# Tuning a nanobody against a winged helix-turn-helix regulator

Target, a winged helix-turn-helix transcriptional regulator (possibly a single domain of it) from a Candidatus Bathyarchaeota archaeon: MKLNDEDLKFAQKLRTFNEPLTLDEISERIGRSKTEVEKRMSRLVKADVVKVFIRQNDKGKLVAKYVIL

Starting binder, a nanobody of 117 residues: QVQLQESGGGLVQPGGSLRLSCAASGSPIILSVLGWYRQAPGKQREPVAISLTASQTEYAEPVKGRFTISRDNAQNKVYLQMNSLKPEDTAVYYCWLLPPNSTDRSWGQGTQVTVSS

Folding the sequences together gives this model.
């Protein structure tokens, strides 16, 4: 799947975080809506440039966290 | 609310194959973690396979090389291809889904797989 310029800008910002994050955390740090983050992340996942982990949050609950390769 | 429905279970002879399907509704699966668990009579539910992304998959040791998890994001379906089936694979198979930002997995109703002569 080809990434457009906005996907590439999003990916560059994602690389600066150096740790797996939930989509809510990414939305907060980048300052973009959850809908926009979901759209961009779906394209990055389809492009196979994202790794996913299951982690425990601060309340001991399991959540998915995302990191760019 | 995400709802999951498994299908494709049945009775098969040792060495046979089955393909389980899990149809998801209520949320796209592309950003979800997905997996299969199984439960044999008198045993605890145990993991079988997990799909973190389409290319990032993991398997329990007893099924490695025999089972393949896959997904079809366009049809919102998850599959478990089960080859070289053994009597020890007899169990109810459950698919599950963890949506992004969710802390609660959704589970299907289960589908029975019986491997017997």
């Amino acid at each position: 799947m080809k990434l457009n310029d906005e996907d590439l800008k999003f990916a560059q910002k994602l690389r600066t975080f150096n740790e797996p994050l939930t989509l809510d955390e990414i939305s907060e740090r980048i300052g973009r809506s959850k809908t926009e983050v979901e759209k961009r992340m779906s394209r990055l996942v389809k492009a196979d440039v994202v790794k996913v982990f299951i982690r425990q949050n601060d309340k001991g609950k399991l959540v998915a966290k995302y990191v760019i390769l | 609310q995400v709802q999951l429905q498994e299908s494709g279970g049945g009775l098969v002879q040792p060495g046979g194959s089955l393909r389980l399907s899990c149809a998801a509704s209520g949320s796209p699966i592309i950003l979800s973690v997905l997996g299969w668990y199984r439960q044999a009579p008198g045993k605890q539910r145990e993991p079988v396979a997990i799909s973190l992304t389409a290319s990032q998959t993991e398997y329990a040791e007893p099924v490695k090389g025999r089972f393949t998890i896959s997904r079809d994001n366009a049809q919102n379906k998850v599959y478990l291809q089960m080859n070289s089936l053994k009597p020890e694979d007899t169990a109810v198979y459950y698919c599950w889904l963890l949506p992004p930002n969710s802390t609660d997995r959704s589970w299907g109703q289960g589908t029975q797989v019986t491997v017997s002569s």

The site had a helical side, including target Leu23, Asp24, Glu38, Met41, Ser42, Val45 and Lys46, which met the binder's CDR1 and part of CDR3. Beyond target Asp48, in a loop, lay a strand surface facing mainly CDR2 and CDR3, where nonpolar Val52, Ile54, Leu62, Val63 and Ala64 accompanied Lys51, Lys61 and Tyr66. Numbering is sequential along each chain and follows no antibody scheme.

Every structure and outcome here was computed, and none was measured. Each variant was built on the best design so far, called the template, and its changes were kept only if it improved on that design.

## 1. p.Ile30Phe and p.Thr103Val

Together, p.Ile30Phe in CDR1 and p.Thr103Val in CDR3 were predicted to diminish binding sharply. Binder Ile30 had rested on target Ser42, Val45 and Lys46, and binder Thr103 on target Lys61. The variant could not be placed reliably on the target. A phenyl ring may have been too bulky against the helix, but the lost threonine hydroxyl could also have mattered.

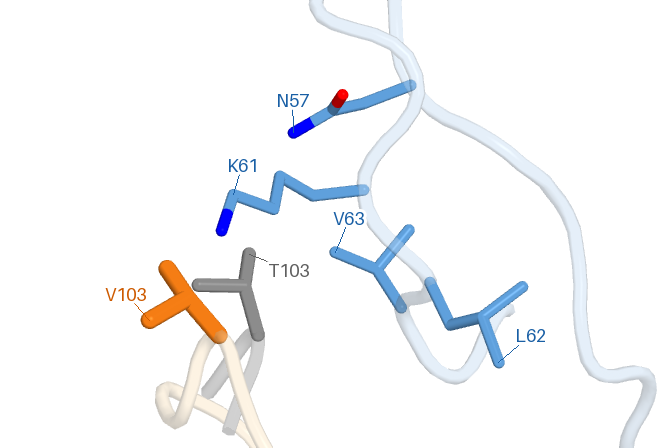
Binder p.Thr103Val overlaid on the template's pose, with the old side chain gray, the new one orange, and target Asn57, Lys61, Leu62 and Val63 blue. Only one of the repeated predictions is pictured each time, with dashes for its possible hydrogen bonds; the description keeps to bonds found in a majority of the models.

## 2. p.Val33Thr

The CDR1 change p.Val33Thr was expected to hurt badly. Binder Val33 had packed against target Ile54, whereas the variant had no dependable binding mode. Threonine has nearly the shape of valine, so the likely problem was a hydroxyl facing a nonpolar surface that could not hydrogen-bond to it.

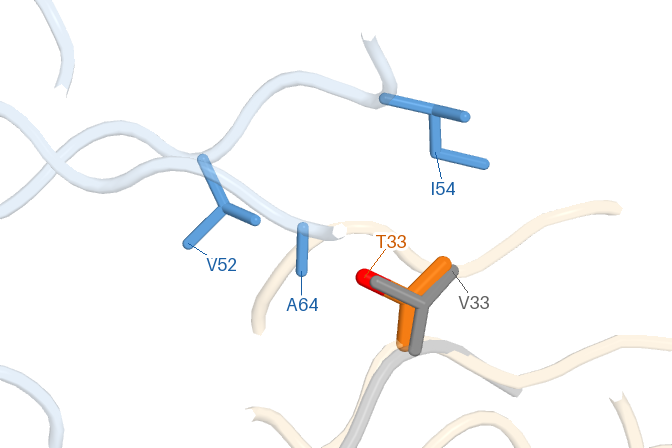
Binder p.Val33Thr overlaid on the template's pose, with target Val52, Ile54 and Ala64.

## 3. p.Ser55Asn and p.Asn101Gly

Combining p.Ser55Asn in CDR2 with p.Asn101Gly in CDR3 was predicted to diminish binding greatly. Binder Ser55 had hydrogen-bonded to target Asp48. Binder Asn101 had lain against target Leu23 and Asp24, bonding to their backbone and to the aspartate side chain. No convincing complex emerged afterwards. Glycine has no side chain for those bonds, and asparagine reaches differently from serine, so either change could have been responsible.

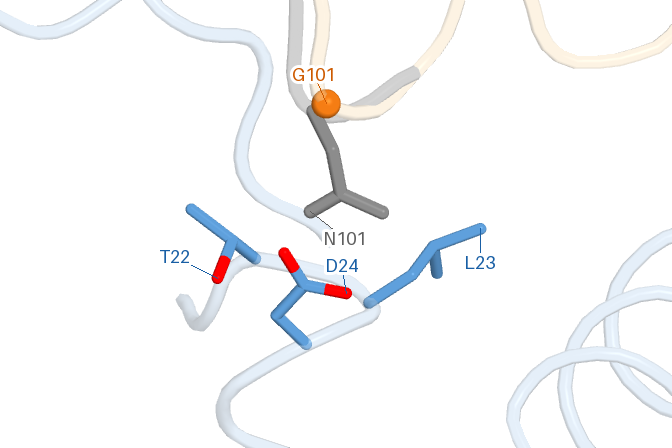
Binder p.Asn101Gly overlaid on the template's pose, with target Thr22, Leu23 and Asp24.

## 4. p.Pro28Asp

In CDR1, p.Pro28Asp was predicted to boost binding greatly, and this variant became the template. Neither proline nor aspartate kept a lasting contact with the target. Elsewhere, binder Leu31 gained packing against target Val45, while binder Asn101 stopped packing against target Leu23. Removing proline's backbone constraint may have let CDR1 settle better on the helix, although the contacts alone did not explain so large a gain.

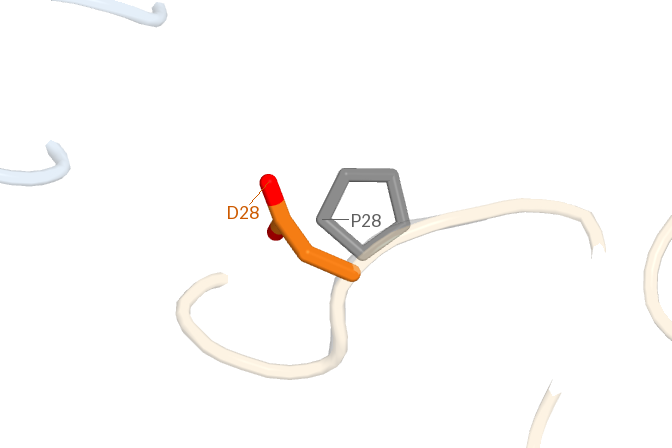
Binder p.Pro28Asp, with no target residue near enough to draw.

## 5. p.Leu31Gln and p.Thr103Gly

The pairing of p.Leu31Gln in CDR1 and p.Thr103Gly in CDR3 was expected to hurt severely. Binder Leu31 had nestled among target Glu38, Met41, Ser42 and Val45, its backbone hydrogen-bonded to target Tyr66, and binder Thr103 had touched target Lys61. The variant's position was too uncertain to assign new contacts. Plausibly, a polar amide suited the leucine's niche poorly, while glycine removed packing and loosened CDR3.

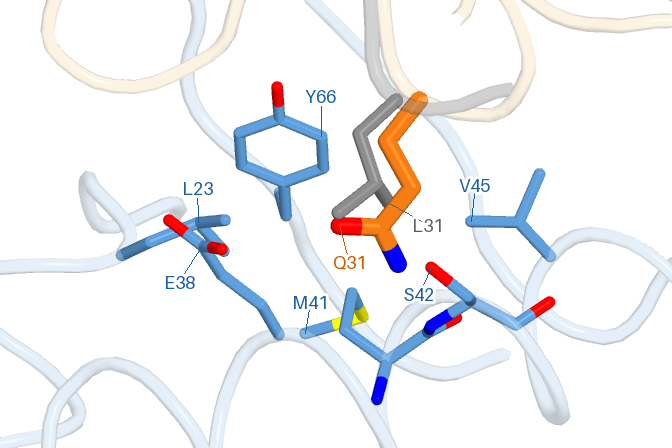
Binder p.Leu31Gln overlaid on the template's pose, with target Leu23, Glu38, Met41, Ser42, Val45 and Tyr66.

## 6. p.Leu52Asn and p.Ser102Asp

Introducing p.Leu52Asn in CDR2 and p.Ser102Asp in CDR3 was expected to help, and both entered the template. Binder Leu52 had packed against target Val52 and Ile54. Asparagine kept the Val52 contact and added a hydrogen bond to that residue's backbone, while binder Trp96 and Leu98 took up packing on target Ile54. Binder position 102 only grazed target Leu62 and Val63, before and after. The rearrangement along the strand may have contributed, but neither change could be credited alone.

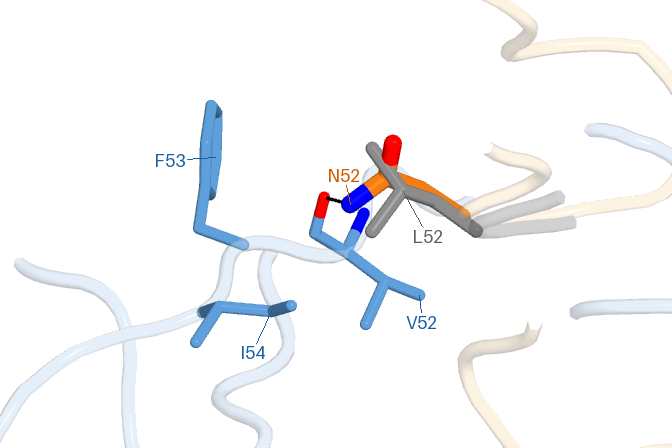
Binder p.Leu52Asn beside target Val52, Phe53 and Ile54.

## 7. p.Gln56Asp and p.Arg105Glu

The changes p.Gln56Asp in CDR2 and p.Arg105Glu in CDR3 were predicted to boost binding and were carried forward. Binder position 56 traded a hydrogen bond to the backbone of target Val52 for a salt bridge with target Lys51. Binder Arg105 had leaned on target Leu62, which glutamate merely brushed.

Binder Ile30 gained packing on target Val45 and lost it on Ser42, and binder Asn52 and Thr103 ceased packing on target Val52 and Lys61, respectively. Both changes made the binder more negative, which probably suited the lysine-bearing strands.

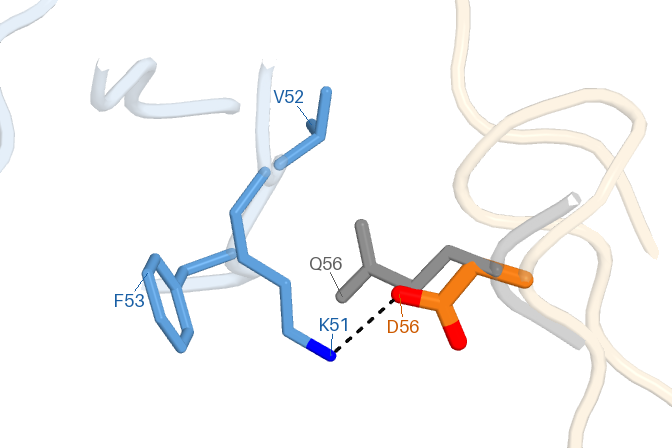
Binder p.Gln56Asp with target Lys51, Val52 and Phe53.

## 8. p.Val33Pro

With p.Val33Pro in CDR1, predicted binding was essentially unchanged, so the template kept valine. Where valine had met target Ile54, proline also reached target Val52 and Ala64, and binder Ile30 regained target Ser42. The wider contact brought no evident benefit. Set beside the threonine variant, this suggested that being small and nonpolar mattered more here than exact shape.

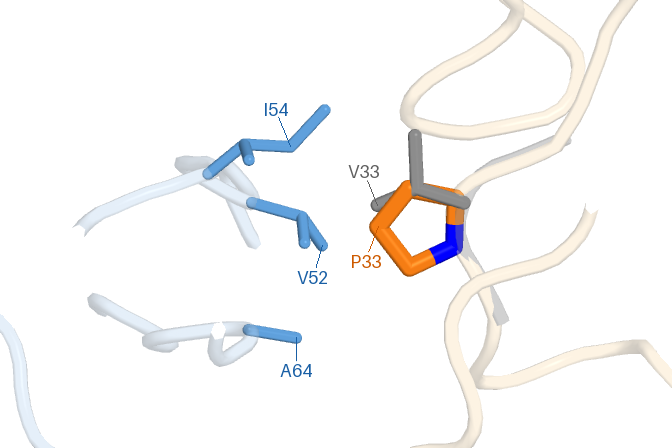
Binder p.Val33Pro with target Val52, Ile54 and Ala64.

## 9. p.Thr53Met and p.Asp104Gln

Making p.Thr53Met in CDR2 alongside p.Asp104Gln in CDR3 was predicted to diminish binding steeply. Methionine extended the threonine's packing on target Val52 to Val45 and Tyr66. However, binder Asp104 had formed a salt bridge with target Lys61, and glutamine found no stable partner. The hydrogen bond from binder Ser55 to target Asp48 also disappeared. The added packing apparently could not offset these polar losses, though the cost of each change remained unknown.

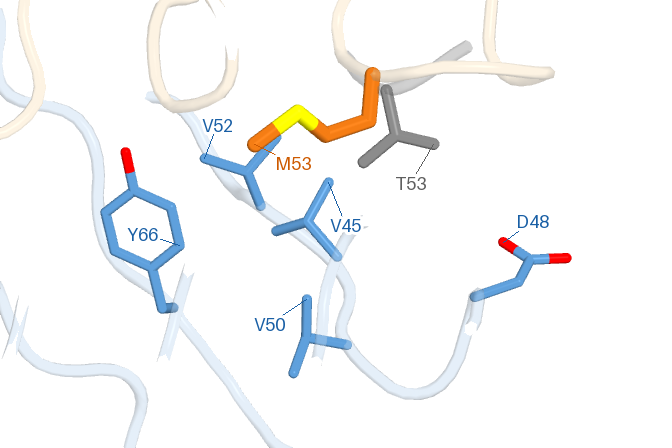
Binder p.Thr53Met among target Val45, Asp48, Val50, Val52 and Tyr66.

## 10. p.Thr53Pro and p.Asp56Arg

Within CDR2, p.Thr53Pro plus p.Asp56Arg was expected to hurt a great deal. Proline still sat against target Val52, but arginine gave up the salt bridge to target Lys51 and made no persistent contact. Binder Ser55 again lost its bond to target Asp48, although the backbone of binder Asp102 gained one to target Asp24. A positive charge near the lysine was probably unfavorable, and proline may also have distorted the loop.

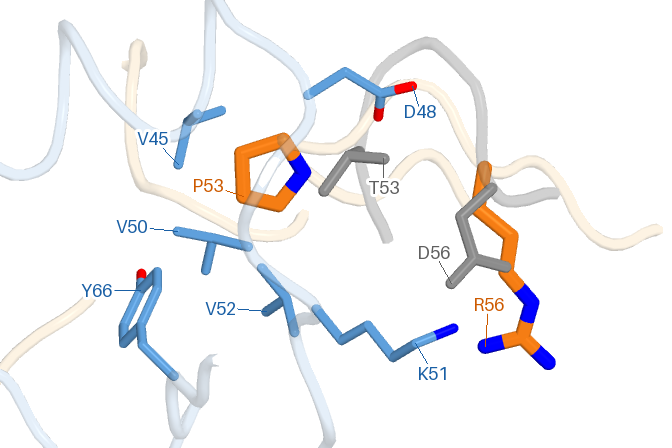
Binder p.Thr53Pro and p.Asp56Arg with target Val45, Asp48, Val50, Lys51, Val52 and Tyr66.

## 11. p.Leu31Tyr and p.Leu98Val

Jointly, p.Leu31Tyr in CDR1 and p.Leu98Val in CDR3 were predicted to diminish binding heavily. Binder Leu31 had occupied the helical niche around target Met41, and binder Leu98 had covered target Ile54, Leu62, Val63 and Ala64. The variant yielded no trustworthy arrangement of the chains. Tyrosine may have been too large for the niche, valine too short for the strand patch, or both.

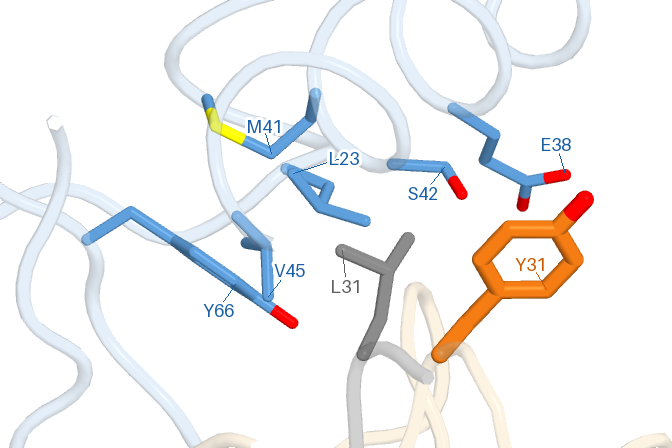
Binder p.Leu31Tyr with target Leu23, Glu38, Met41, Ser42, Val45 and Tyr66.

## 12. p.Leu98Phe

On its own, p.Leu98Phe in CDR3 was expected to hurt greatly. Phenylalanine touched target Ile54, Leu62, Val63 and Ala64, just as leucine had. Binder Pro100, however, lost contact with target Leu23, while binder Ile30 regained target Ser42. One possible reading is that the larger, rigid ring fitted the patch only by displacing the neighboring part of CDR3.

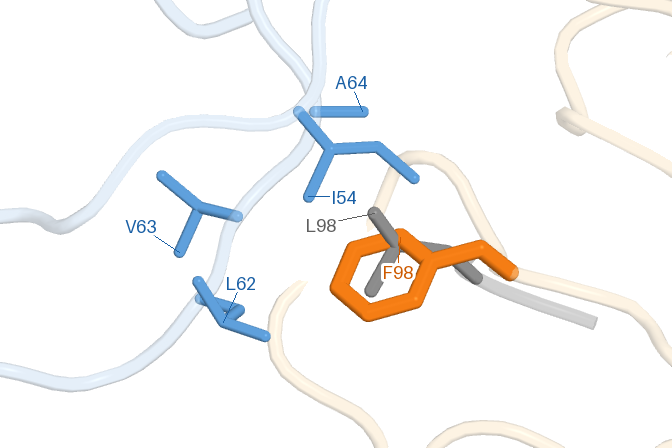
Binder p.Leu98Phe with target Ile54, Leu62, Val63 and Ala64.

## 13. p.Pro99Val

The CDR3 change p.Pro99Val was predicted to diminish binding strongly. Proline had only skimmed target Ala64, and valine made no consistent contact. Binder Trp96 lost target Ile54, and binder Ile30 picked up target Ser42. These small shifts did not account for the result. Proline may instead have held the loop in a shape that presented its neighbors to the target.

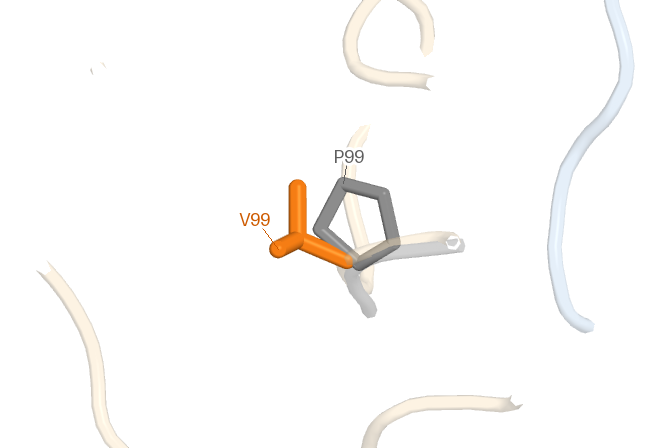
Binder p.Pro99Val, with no target residue close enough to show.

## 14. p.Asn52Val and p.Pro100Trp

Coupling p.Asn52Val in CDR2 to p.Pro100Trp in CDR3 was expected to hurt severely. The binder's new valine packed against target Val52, which asparagine had scarcely touched. Tryptophan kept proline's contact with target Leu23, reached target Lys34 and Glu38, and hydrogen-bonded to the glutamate. Yet binder Asp28 now lay near target Glu38, and binder Asp102 near target Asp24. Repulsion between these acids, or an altered loop shape, may have outweighed the new contacts.

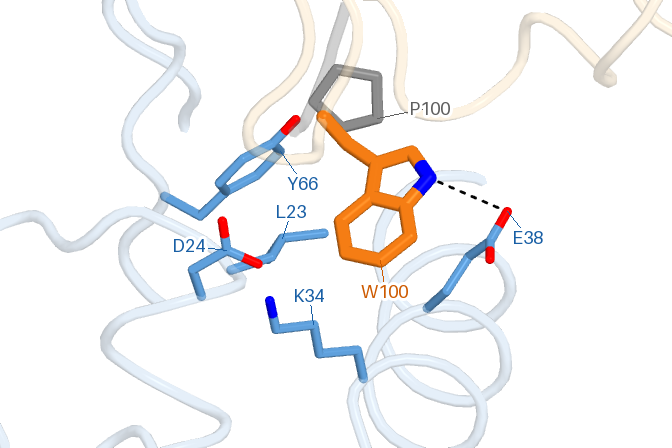
Binder p.Pro100Trp with target Leu23, Asp24, Lys34, Glu38 and Tyr66.

## 15. p.Ser55Asn and p.Pro100Glu

Together, p.Ser55Asn in CDR2 and p.Pro100Glu in CDR3 were predicted to diminish binding sharply. Asparagine did not maintain serine's hydrogen bond to target Asp48. Glutamate abandoned proline's packing on target Leu23 for a glancing contact with target Met1, and the whole binder shifted. Losing a hold on both sides of the site could explain that movement.

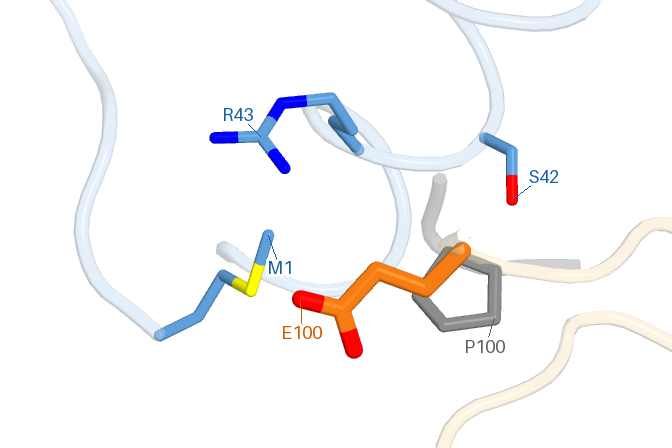
Binder p.Pro100Glu, with the template overlaid on the new pose, near target Met1, Ser42 and Arg43.

## 16. p.Asn52Leu

The CDR2 reversion p.Asn52Leu was expected to make little difference, and the template retained asparagine. Leucine packed against target Ile54, replacing faint contacts with target Val52 and Ile54. Binder Trp96 left target Ile54, and binder Ile30 regained target Ser42. Asparagine therefore seemed dispensable in this background, hinting that the gain in variant 6 involved p.Ser102Asp, which was never tested alone.

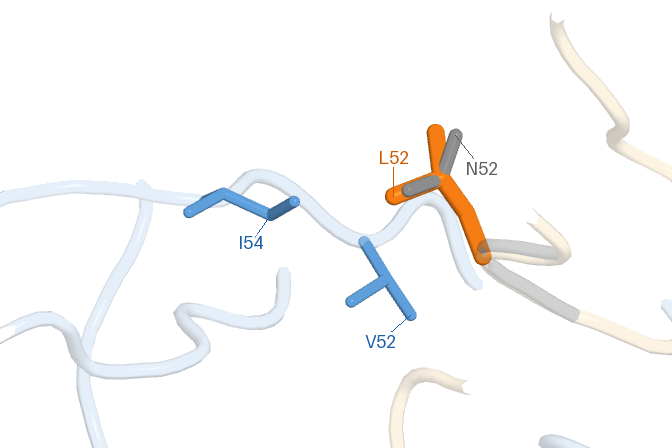
Binder p.Asn52Leu beside target Val52 and Ile54.

## The resulting design and what the target favored

The best design was variant 7, carrying p.Pro28Asp, p.Leu52Asn, p.Gln56Asp, p.Ser102Asp and p.Arg105Glu. It was predicted to bind far better than the starting nanobody, with a confidently modelled interface.

Final sequence: QVQLQESGGGLVQPGGSLRLSCAASGSDIILSVLGWYRQAPGKQREPVAISNTASDTEYAEPVKGRFTISRDNAQNKVYLQMNSLKPEDTAVYYCWLLPPNDTDESWGQGTQVTVSS

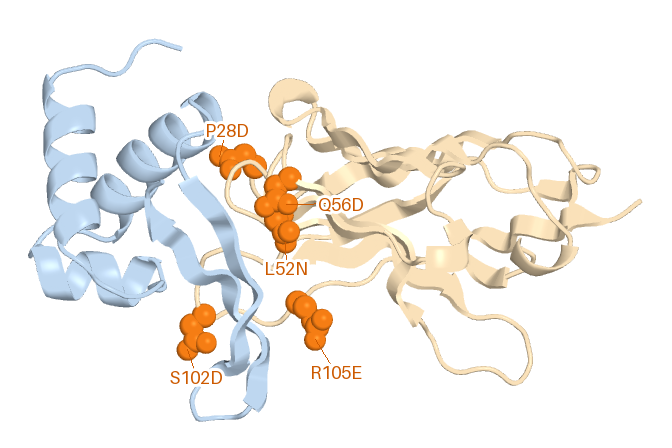
The whole final complex, with the target pale blue, the binder pale orange and the side chains that differ from the start as orange spheres.

The predictions favored modestly sized nonpolar side chains on the binder: Ile30 and Leu31 on the helix bearing target Val45, valine or proline at 33 against target Ile54, Leu98 on the strand patch, and Pro100 against target Leu23. Around these, they favored binder Thr53 against target Val52, binder Ser55 bonded to target Asp48, and aspartates at binder 56 and 104 paired with target Lys51 and Lys61. Many of these positions changed only in pairs, so their individual importance remained an inference.

Positions with little direct contact mattered too, with aspartate preferred at binder 28 and proline at 99, whereas binder 52 accepted asparagine or leucine. The predictions argued most directly against threonine at binder 33, phenylalanine at 98 and valine at 99. More tentatively, they disfavored aromatic rings at binder 30, 31 and 100, acids brought close to target Asp24 or Glu38, and extra packing gained at the cost of a salt bridge.